Designing a minibinder against a bacterial AtuA-like ferredoxin-fold domain-containing protein

Target sequence: MKIKLGSIASSRSGDKGKNTNVGVIFNSQEAYDWSKKYLSSLMVKEYFSDFVKGDVLRYELDNLLSLNFILEDSLGGGGSDSLLNDAQGKTYGQAILLMEIDFPNKLKEYINE

Starting binder: QRARIERLVYLYQRYYLLVYYLKKGEGDKEEIEEEMKEILEELKEEFGFSEEELRRFVREAKRQIEEQLQ

A model of the two together, with the target as the first chain:
């Protein structure tokens, strides 16, 4: 079923230099386990393809139910001002929650937790 | 409790990003290593990480970032 990522997770984002870390924190173990198999760096790269100039790296924090993405060279044009960098970084965290995903119907009870 | 969870997520994310910069050879190495040390101390003191848990944390951060940079 087609849902927004924000229906099963929240986000936390931050930046250092020209790169952004976007963390996705899942609201259940079941959503996290499914997302580890299906939410790839490639999906995130394609979703942000107009803004992220470099690669997308993914790391997993199992104890925090979190998938994290380093968006390389993602603080373009507005990257010279710390306030602009903060705004761009927070925007990536908000925007990733709007990503449409094809979530399994058998896990529908974990939507909007 | 939410503030503690948010702090823990922040410390993890910060540490992994610092490992990324060390492996890329970017940024001020001494400042990065000092901040990494401070994060480990906070994980130990405020979040109760054992020495074994800290070693696993450091090893896993390096492993994952190195793998992604390959």
């Amino acid at each position: 079923m087609k849902i927004k990522l924000g229906s099963i997770a929240s986000s936390r984002s931050g930046d250092k230099g020209k790169n952004t870390n976007v963390g996705v924190i899942f609201n259940s173990q079941e959503a996290y386990d499914w997302s580890k198999k299906y939410l790839s760096s490639l999906m995130v790269k394609e979703y942000f393809s107009d803004f992220v100039k470099g690669d997308v790296l993914r790391y997993e924090l199992d104890n925090l139910l979190s998938l994290n993405f380093i968006l390389e060279d993602s603080l373009g044009g507005g990257g010279s001002d710390s306030l602009l960098n903060d705004a761009q970084g927070k925007t990536y965290g908000q925007a990733i929650l709007l990503m449409e995903i094809d979530f399994p119907n058998k896990l529908k009870e974990y939507i909007n937790e | 409790q939410r503030a503690r969870i948010e702090r823990l997520v922040y410390l993890y994310q910060r540490y992994y990003l610092l490992v990324y910069y060390l492996k890329k050879g970017e940024g001020d190495k001494e400042e990065i290593e000092e901040e990494m040390k401070e994060i480990l101390e906070e994980l130990k003191e405020e979040f109760g990480f054992s020495e074994e848990e800290l070693r696993r944390f450091v090893r896993e951060a390096k492993r994952q970032i190195e793998e992604q940079l390959q």

All structures here are modeled, and every effect on binding is a computed estimate that no experiment has tested.

1. L18V/Q68R leaves predicted affinity essentially unchanged. Binder Val18 lies against target Lys16, as the leucine does. Binder Arg68 keeps the glutamine's hydrogen bond to the target's Arg58 backbone and adds a salt bridge to its Glu60, but some nearby packing disappears. Gains and losses may cancel, and the starting design remains the current lead.

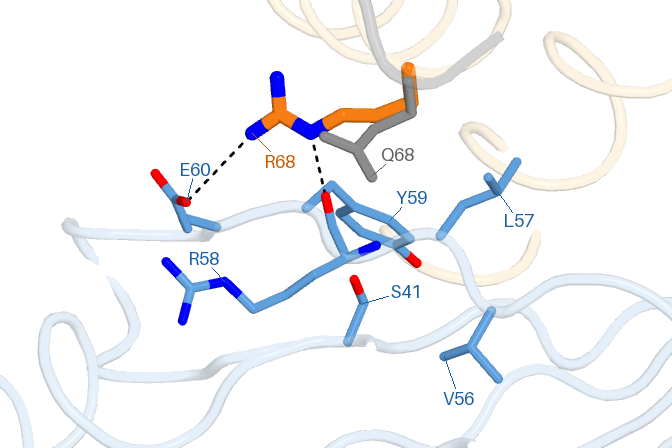
Q68R near target Leu57, Arg58, Tyr59 and Glu60, with the old side chain in gray, the new one in orange and target residues in blue. These views use one predicted model apiece and draw its polar contacts as dashes; the text goes by what most predictions agree on, which may be fewer bonds.

2. L8Y/Y20M is predicted to bind far worse. In the current lead, Leu8 touches target Leu64, while Tyr20 covers target Leu57 and Ile70 and hydrogen bonds to Glu72 beside them. Methionine has neither the ring nor the hydroxyl for this job. The variant cannot be placed reliably on the target, however, and either mutation could be responsible.

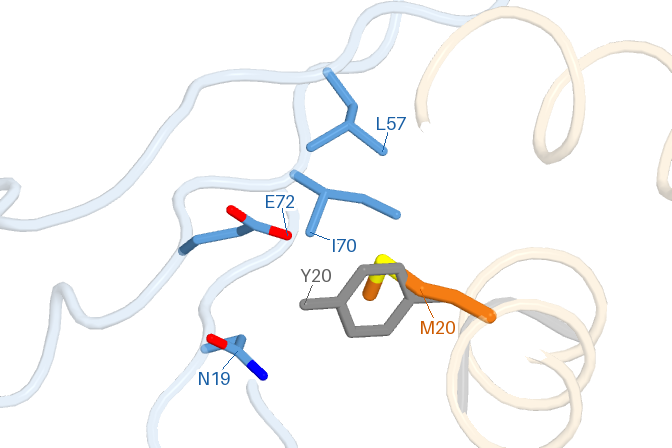
Y20M, superimposed on the current lead's pose, with target Asn19, Leu57, Ile70 and Glu72.

3. With Q13L/Y20I, predicted affinity decreases sharply. Binder Gln13 hydrogen bonds to the target's Asn68 and Arg12 backbone, which a leucine side chain cannot do, and isoleucine removes the ring and hydroxyl of binder Tyr20. No dependable bound structure emerges, and the two effects cannot be separated.

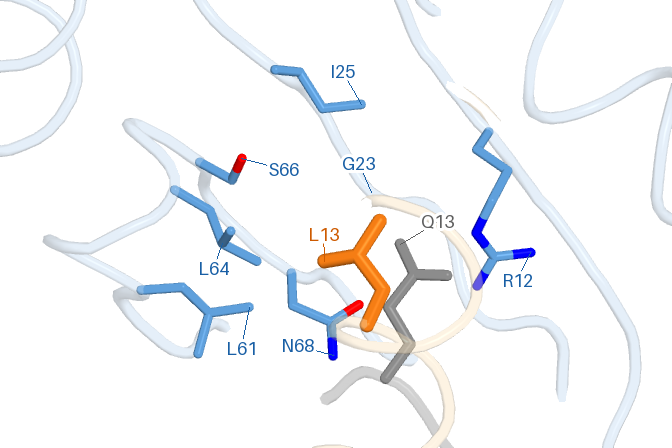
Q13L among target Arg12, Gly23, Ile25, Ser66 and Asn68.

4. I5L/Q13M is superior by the score and becomes the current lead. Binder Met13 gives up the glutamine's hydrogen bonds to lie across target Arg12, Ser13, Asn21, Val22 and Gly23, with a backbone hydrogen bond to Asn21. A flexible, nonpolar side chain plausibly suits the space over a strand glycine. Binder Ile32 also gains contact with target Lys16. Since binder Leu5 only grazes target Leu64, methionine is the likelier contributor, though it is not tested alone.

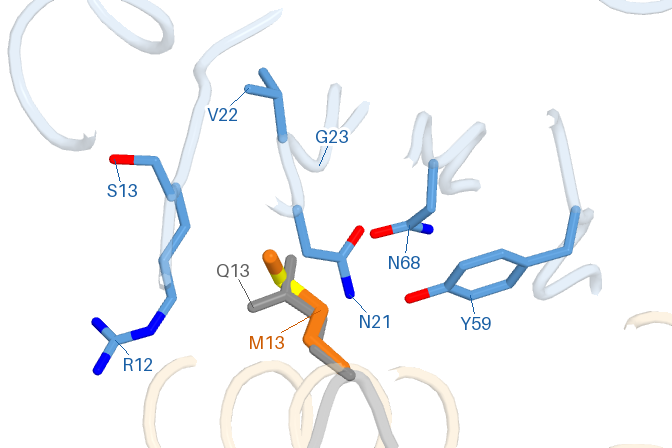
Q13M with target Arg12, Ser13, Asn21, Val22 and Gly23.

5. L17V/L69W is computed to be strongly unfavorable. Binder Leu17 nestles among target Asp15, Lys16, Asn21 and Ile70. Valine is shorter and less suited to a helix, while tryptophan adds considerable bulk near the binder's C terminus. Either could spoil the fit, but the variant's placement is too uncertain to tell.

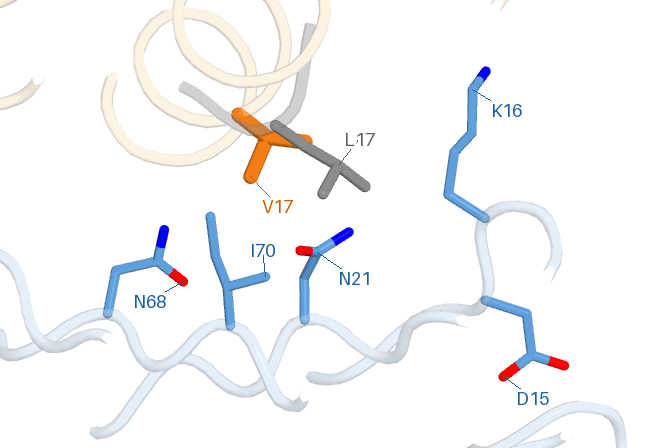
L17V near target Asp15, Lys16, Asn21 and Ile70.

6. Y12L/Y16F is inferior by the score. Binder Leu12 still meets target Leu61 and Leu64, but loses the tyrosine's contact and hydrogen bond with target Asn63. Binder Phe16 preserves the ring's contacts with target Tyr59 and Leu61. This points toward position 12, although packing by binder Leu8 and Val9 also diminishes.

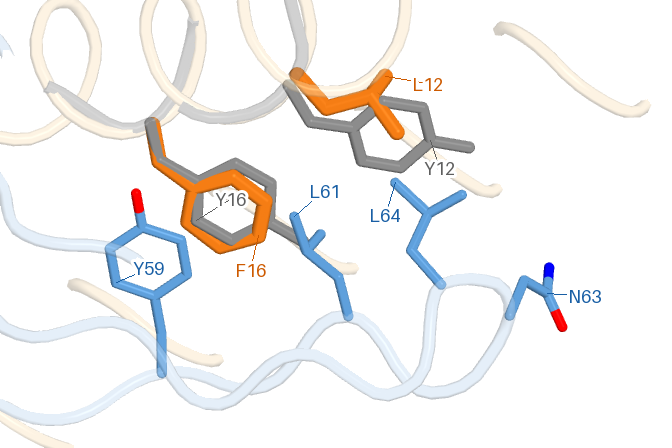
Y12L/Y16F beside target Tyr59, Leu61, Asn63 and Leu64.

7. Predicted affinity decreases greatly with Y20K/Y21N. In the current lead, Tyr21 rests against target Lys16 and hydrogen bonds to that residue's backbone and to target Asn19. Removing it along with binder Tyr20 leaves no trustworthy bound arrangement, probably because lysine and asparagine offer polar groups without the broad surface of the rings.

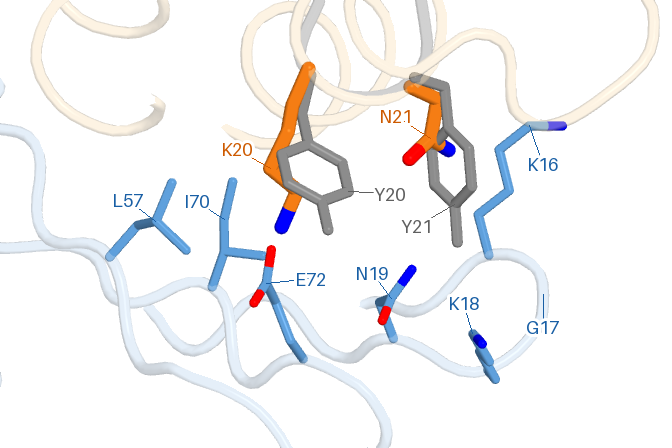
Y20K/Y21N, overlaid on the current lead's pose, with target Lys16, Asn19, Leu57, Ile70 and Glu72.

8. L17V/L18W is predicted to bind much worse. Binder Val17 reaches only target Asn21, giving up Asp15, Lys16 and Ile70. Binder Trp18 touches target Lys16, as leucine does, so its extra size finds no new partner. The binder also loses the hydrogen bond from Arg14 to the target's Asp15 backbone and the contact from Ile32 to Lys16. An underfilled site at position 17 would fit both this trial and trial 5.

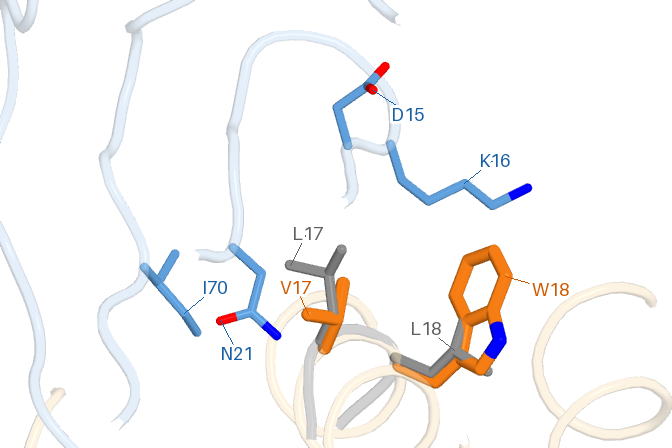
L17V/L18W with target Asp15, Lys16, Asn21 and Ile70.

9. By the score, Y16K/L17M is far inferior. Lysine replaces the binder's ring against target Tyr59 and Leu61 with a charged chain, and methionine replaces the compact branch of binder Leu17. Both may disturb central packing, but the model gives no reliable complex in which to check.

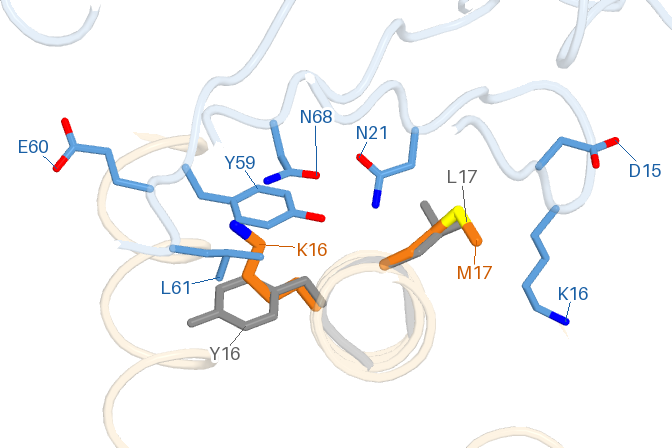
Y16K/L17M, superimposed on the current lead's pose, near target Asp15, Lys16, Asn21, Tyr59 and Leu61.

10. L17F/I65V is computed to be unfavorable. Binder Phe17 keeps the leucine's partners and adds target Asn19 and Thr20, while binder Val65 settles against target Tyr59. However, binder Met13 loses its backbone hydrogen bond to target Asn21, and contacts at the end of helix 3 shift. The larger ring may displace its neighbors, so touching more residues need not mean a better fit.

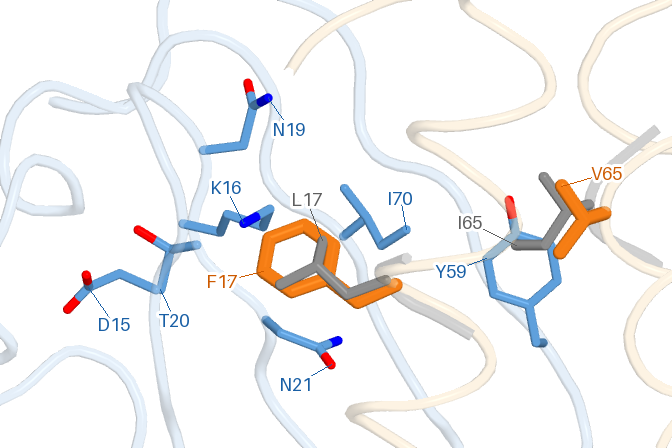
L17F/I65V among target Asp15, Lys16, Asn19, Thr20, Asn21, Tyr59 and Ile70.

11. L5Q/L17A brings a large decrease in predicted affinity. The variant has no well-defined position on the target. Binder Leu5 is only marginally involved in the current lead, so the likelier cause is the gap that alanine would leave between target Lys16, Asn21 and Ile70.

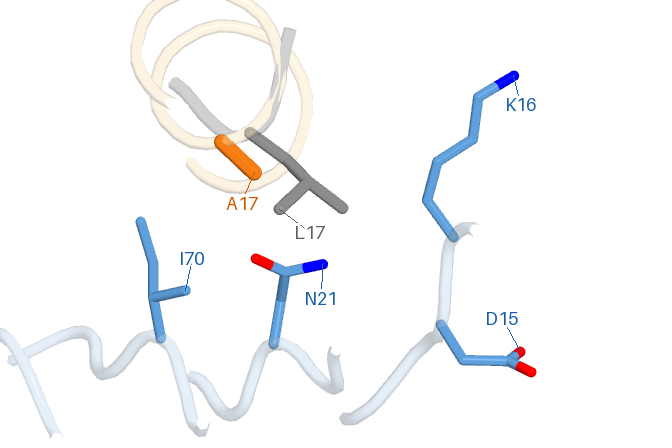
L17A beside target Asp15, Lys16, Asn21 and Ile70.

12. I32L/Q68N is predicted to bind worse. Binder Leu32 maintains the contact with target Lys16. Binder Asn68, a methylene shorter than glutamine, touches target Tyr59 instead of Leu57 and Arg58, and misses the hydrogen bond to the Arg58 backbone. Binder Leu69 also leaves target Leu57, suggesting a looser hold at the end of helix 3.

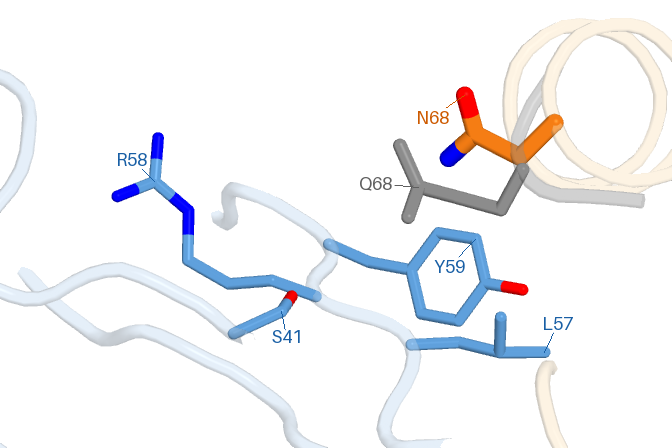
Q68N with target Ser41, Leu57, Arg58 and Tyr59.

13. Y20L/K24R is markedly inferior by the score. Binder Arg24 preserves the salt bridge to target Glu72. Binder Leu20 still covers target Leu57 and Ile70, but neither touches nor hydrogen bonds to Glu72. Farther along the helix, binder Met13 loses target Val22 and Gly23, and new contacts near the binder's N terminus apparently fail to compensate. As with the other replacements of Tyr20, losing the ring and its hydroxyl is a plausible cause.

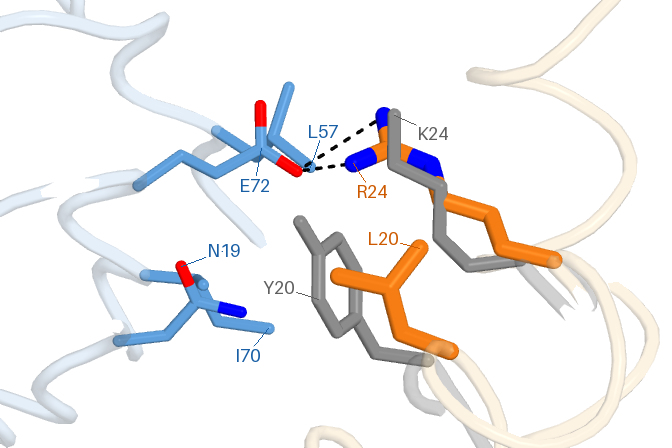
Y20L/K24R near target Asn19, Leu57, Ile70 and Glu72.

14. Predicted affinity increases with Q64K/I65T, and both mutations join the current lead. Binder Lys64, like the glutamine, lies against target Tyr59 and hydrogen bonds to the target's Glu60 backbone, while binder Thr65 only brushes Tyr59. Elsewhere, binder Leu5 and Glu6 gain contact with target Ile25, but other packing is lost and binder Arg7 approaches the like-charged target Arg12. These contacts do not clearly explain the gain.

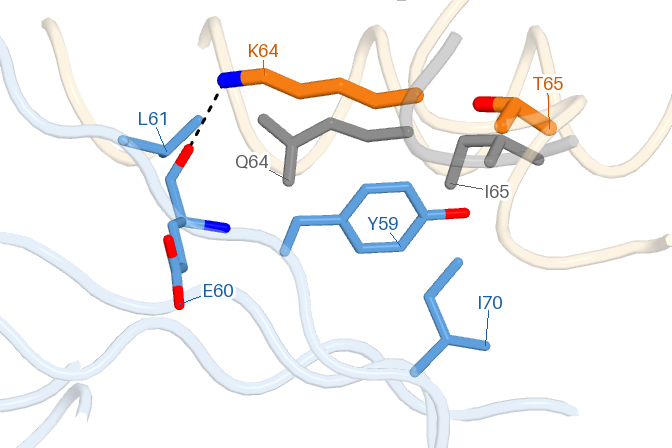
Q64K/I65T beside target Tyr59, Glu60, Leu61 and Ile70.

15. L5V/Y12S is computed to be highly unfavorable. Binder Val5 loses the leucine's contact with target Ile25. Binder Ser12 scarcely reaches target Leu61 and Leu64 and makes no hydrogen bond to target Asn63. Together with trial 6, this suggests that position 12 benefits from both tyrosine's bulk and the reach of its hydroxyl.

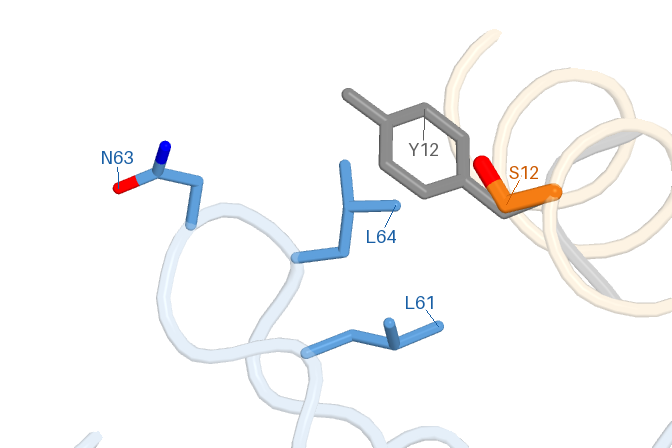
Y12S with target Leu61, Asn63 and Leu64.

16. R2S/Q68F is predicted to bind far worse. In the current lead, Arg2 hydrogen bonds to the target's Ser10, Asn27 and Ile25 backbone, whereas serine makes no lasting contact. Binder Phe68 spreads over target Leu57, Arg58 and Tyr59, but its ring cannot hydrogen bond to the Arg58 backbone. A salt bridge from binder Glu35 to target Lys16 also goes. Any of these polar losses may contribute.

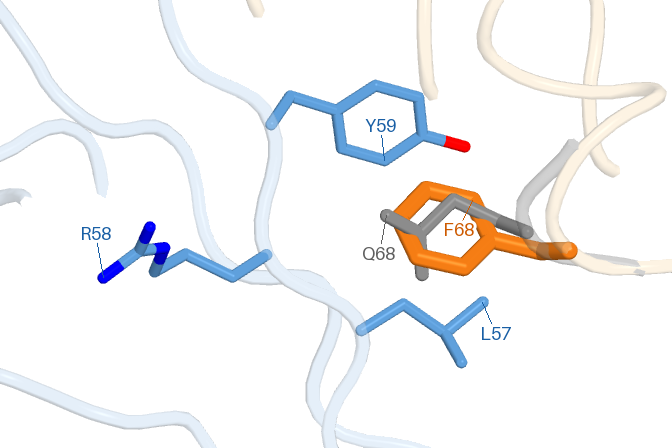
Q68F near target Leu57, Arg58 and Tyr59.

17. Y10D/Q68N is computed to be favorable and becomes the current lead. Binder Asp10 replaces the tyrosine's packing against target Arg12 with a salt bridge. Binder Glu6 now pairs with the same arginine, and binder Arg7 is no longer close to it. Unlike in trial 12, binder Asn68 retains the hydrogen bond to the target's Arg58 backbone, along with contacts to Leu57 and Tyr59. Better charge matching is a reasonable explanation, though Y10D is not isolated, and Q68N shows that one mutation can make different contacts in different backgrounds.

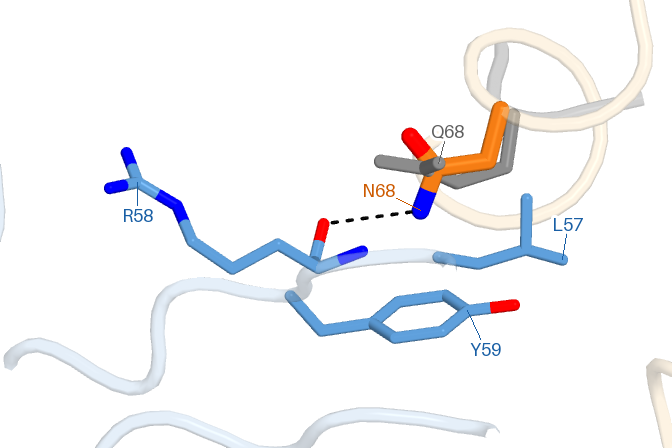
Q68N beside target Leu57, Arg58 and Tyr59.

The best design overall is that of trial 17, which carries I5L/Y10D/Q13M/Q64K/I65T/Q68N. It has a confidently modeled interface and is predicted to bind far better than the starting binder.

Final binder: QRARLERLVDLYMRYYLLVYYLKKGEGDKEEIEEEMKEILEELKEEFGFSEEELRRFVREAKRKTEENLQ

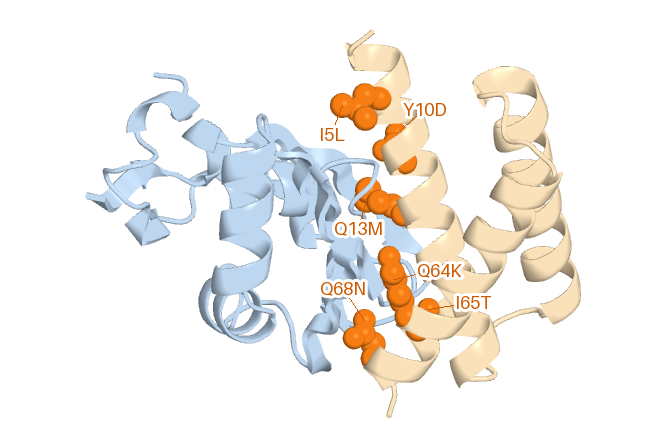
The whole final complex, with the target in pale blue, the binder in pale orange and side chains that differ from the start as orange spheres.

The predictions favor a binder whose helix 1 carries most of the interface, although paired mutations make each preference an inference. At the center, they favor flexible, nonpolar Met13 over the target's Asn21 to Gly23 strand, medium-sized Leu17 beside target Lys16 and Ile70, and an aromatic ring at binder position 16 against target Tyr59 and Leu61. Around this core, binder tyrosines 12, 20 and 21 combine packing with hydrogen bonds to target Asn63, Glu72 and Asn19, respectively.

At the edges, the predictions favor acidic binder residues at 6 and 10 facing target Arg12, a basic one at 24 facing target Glu72, and a long hydrogen bond donor at 2. In helix 3, they favor Lys64 with Thr65, and a polar side chain at 68 that reaches the target's Arg58 backbone. They argue against shrinking or enlarging binder Leu17, replacing the interface tyrosines at 12, 16, 20 and 21 with nonaromatic residues, and adding bulk at the expense of an existing hydrogen bond.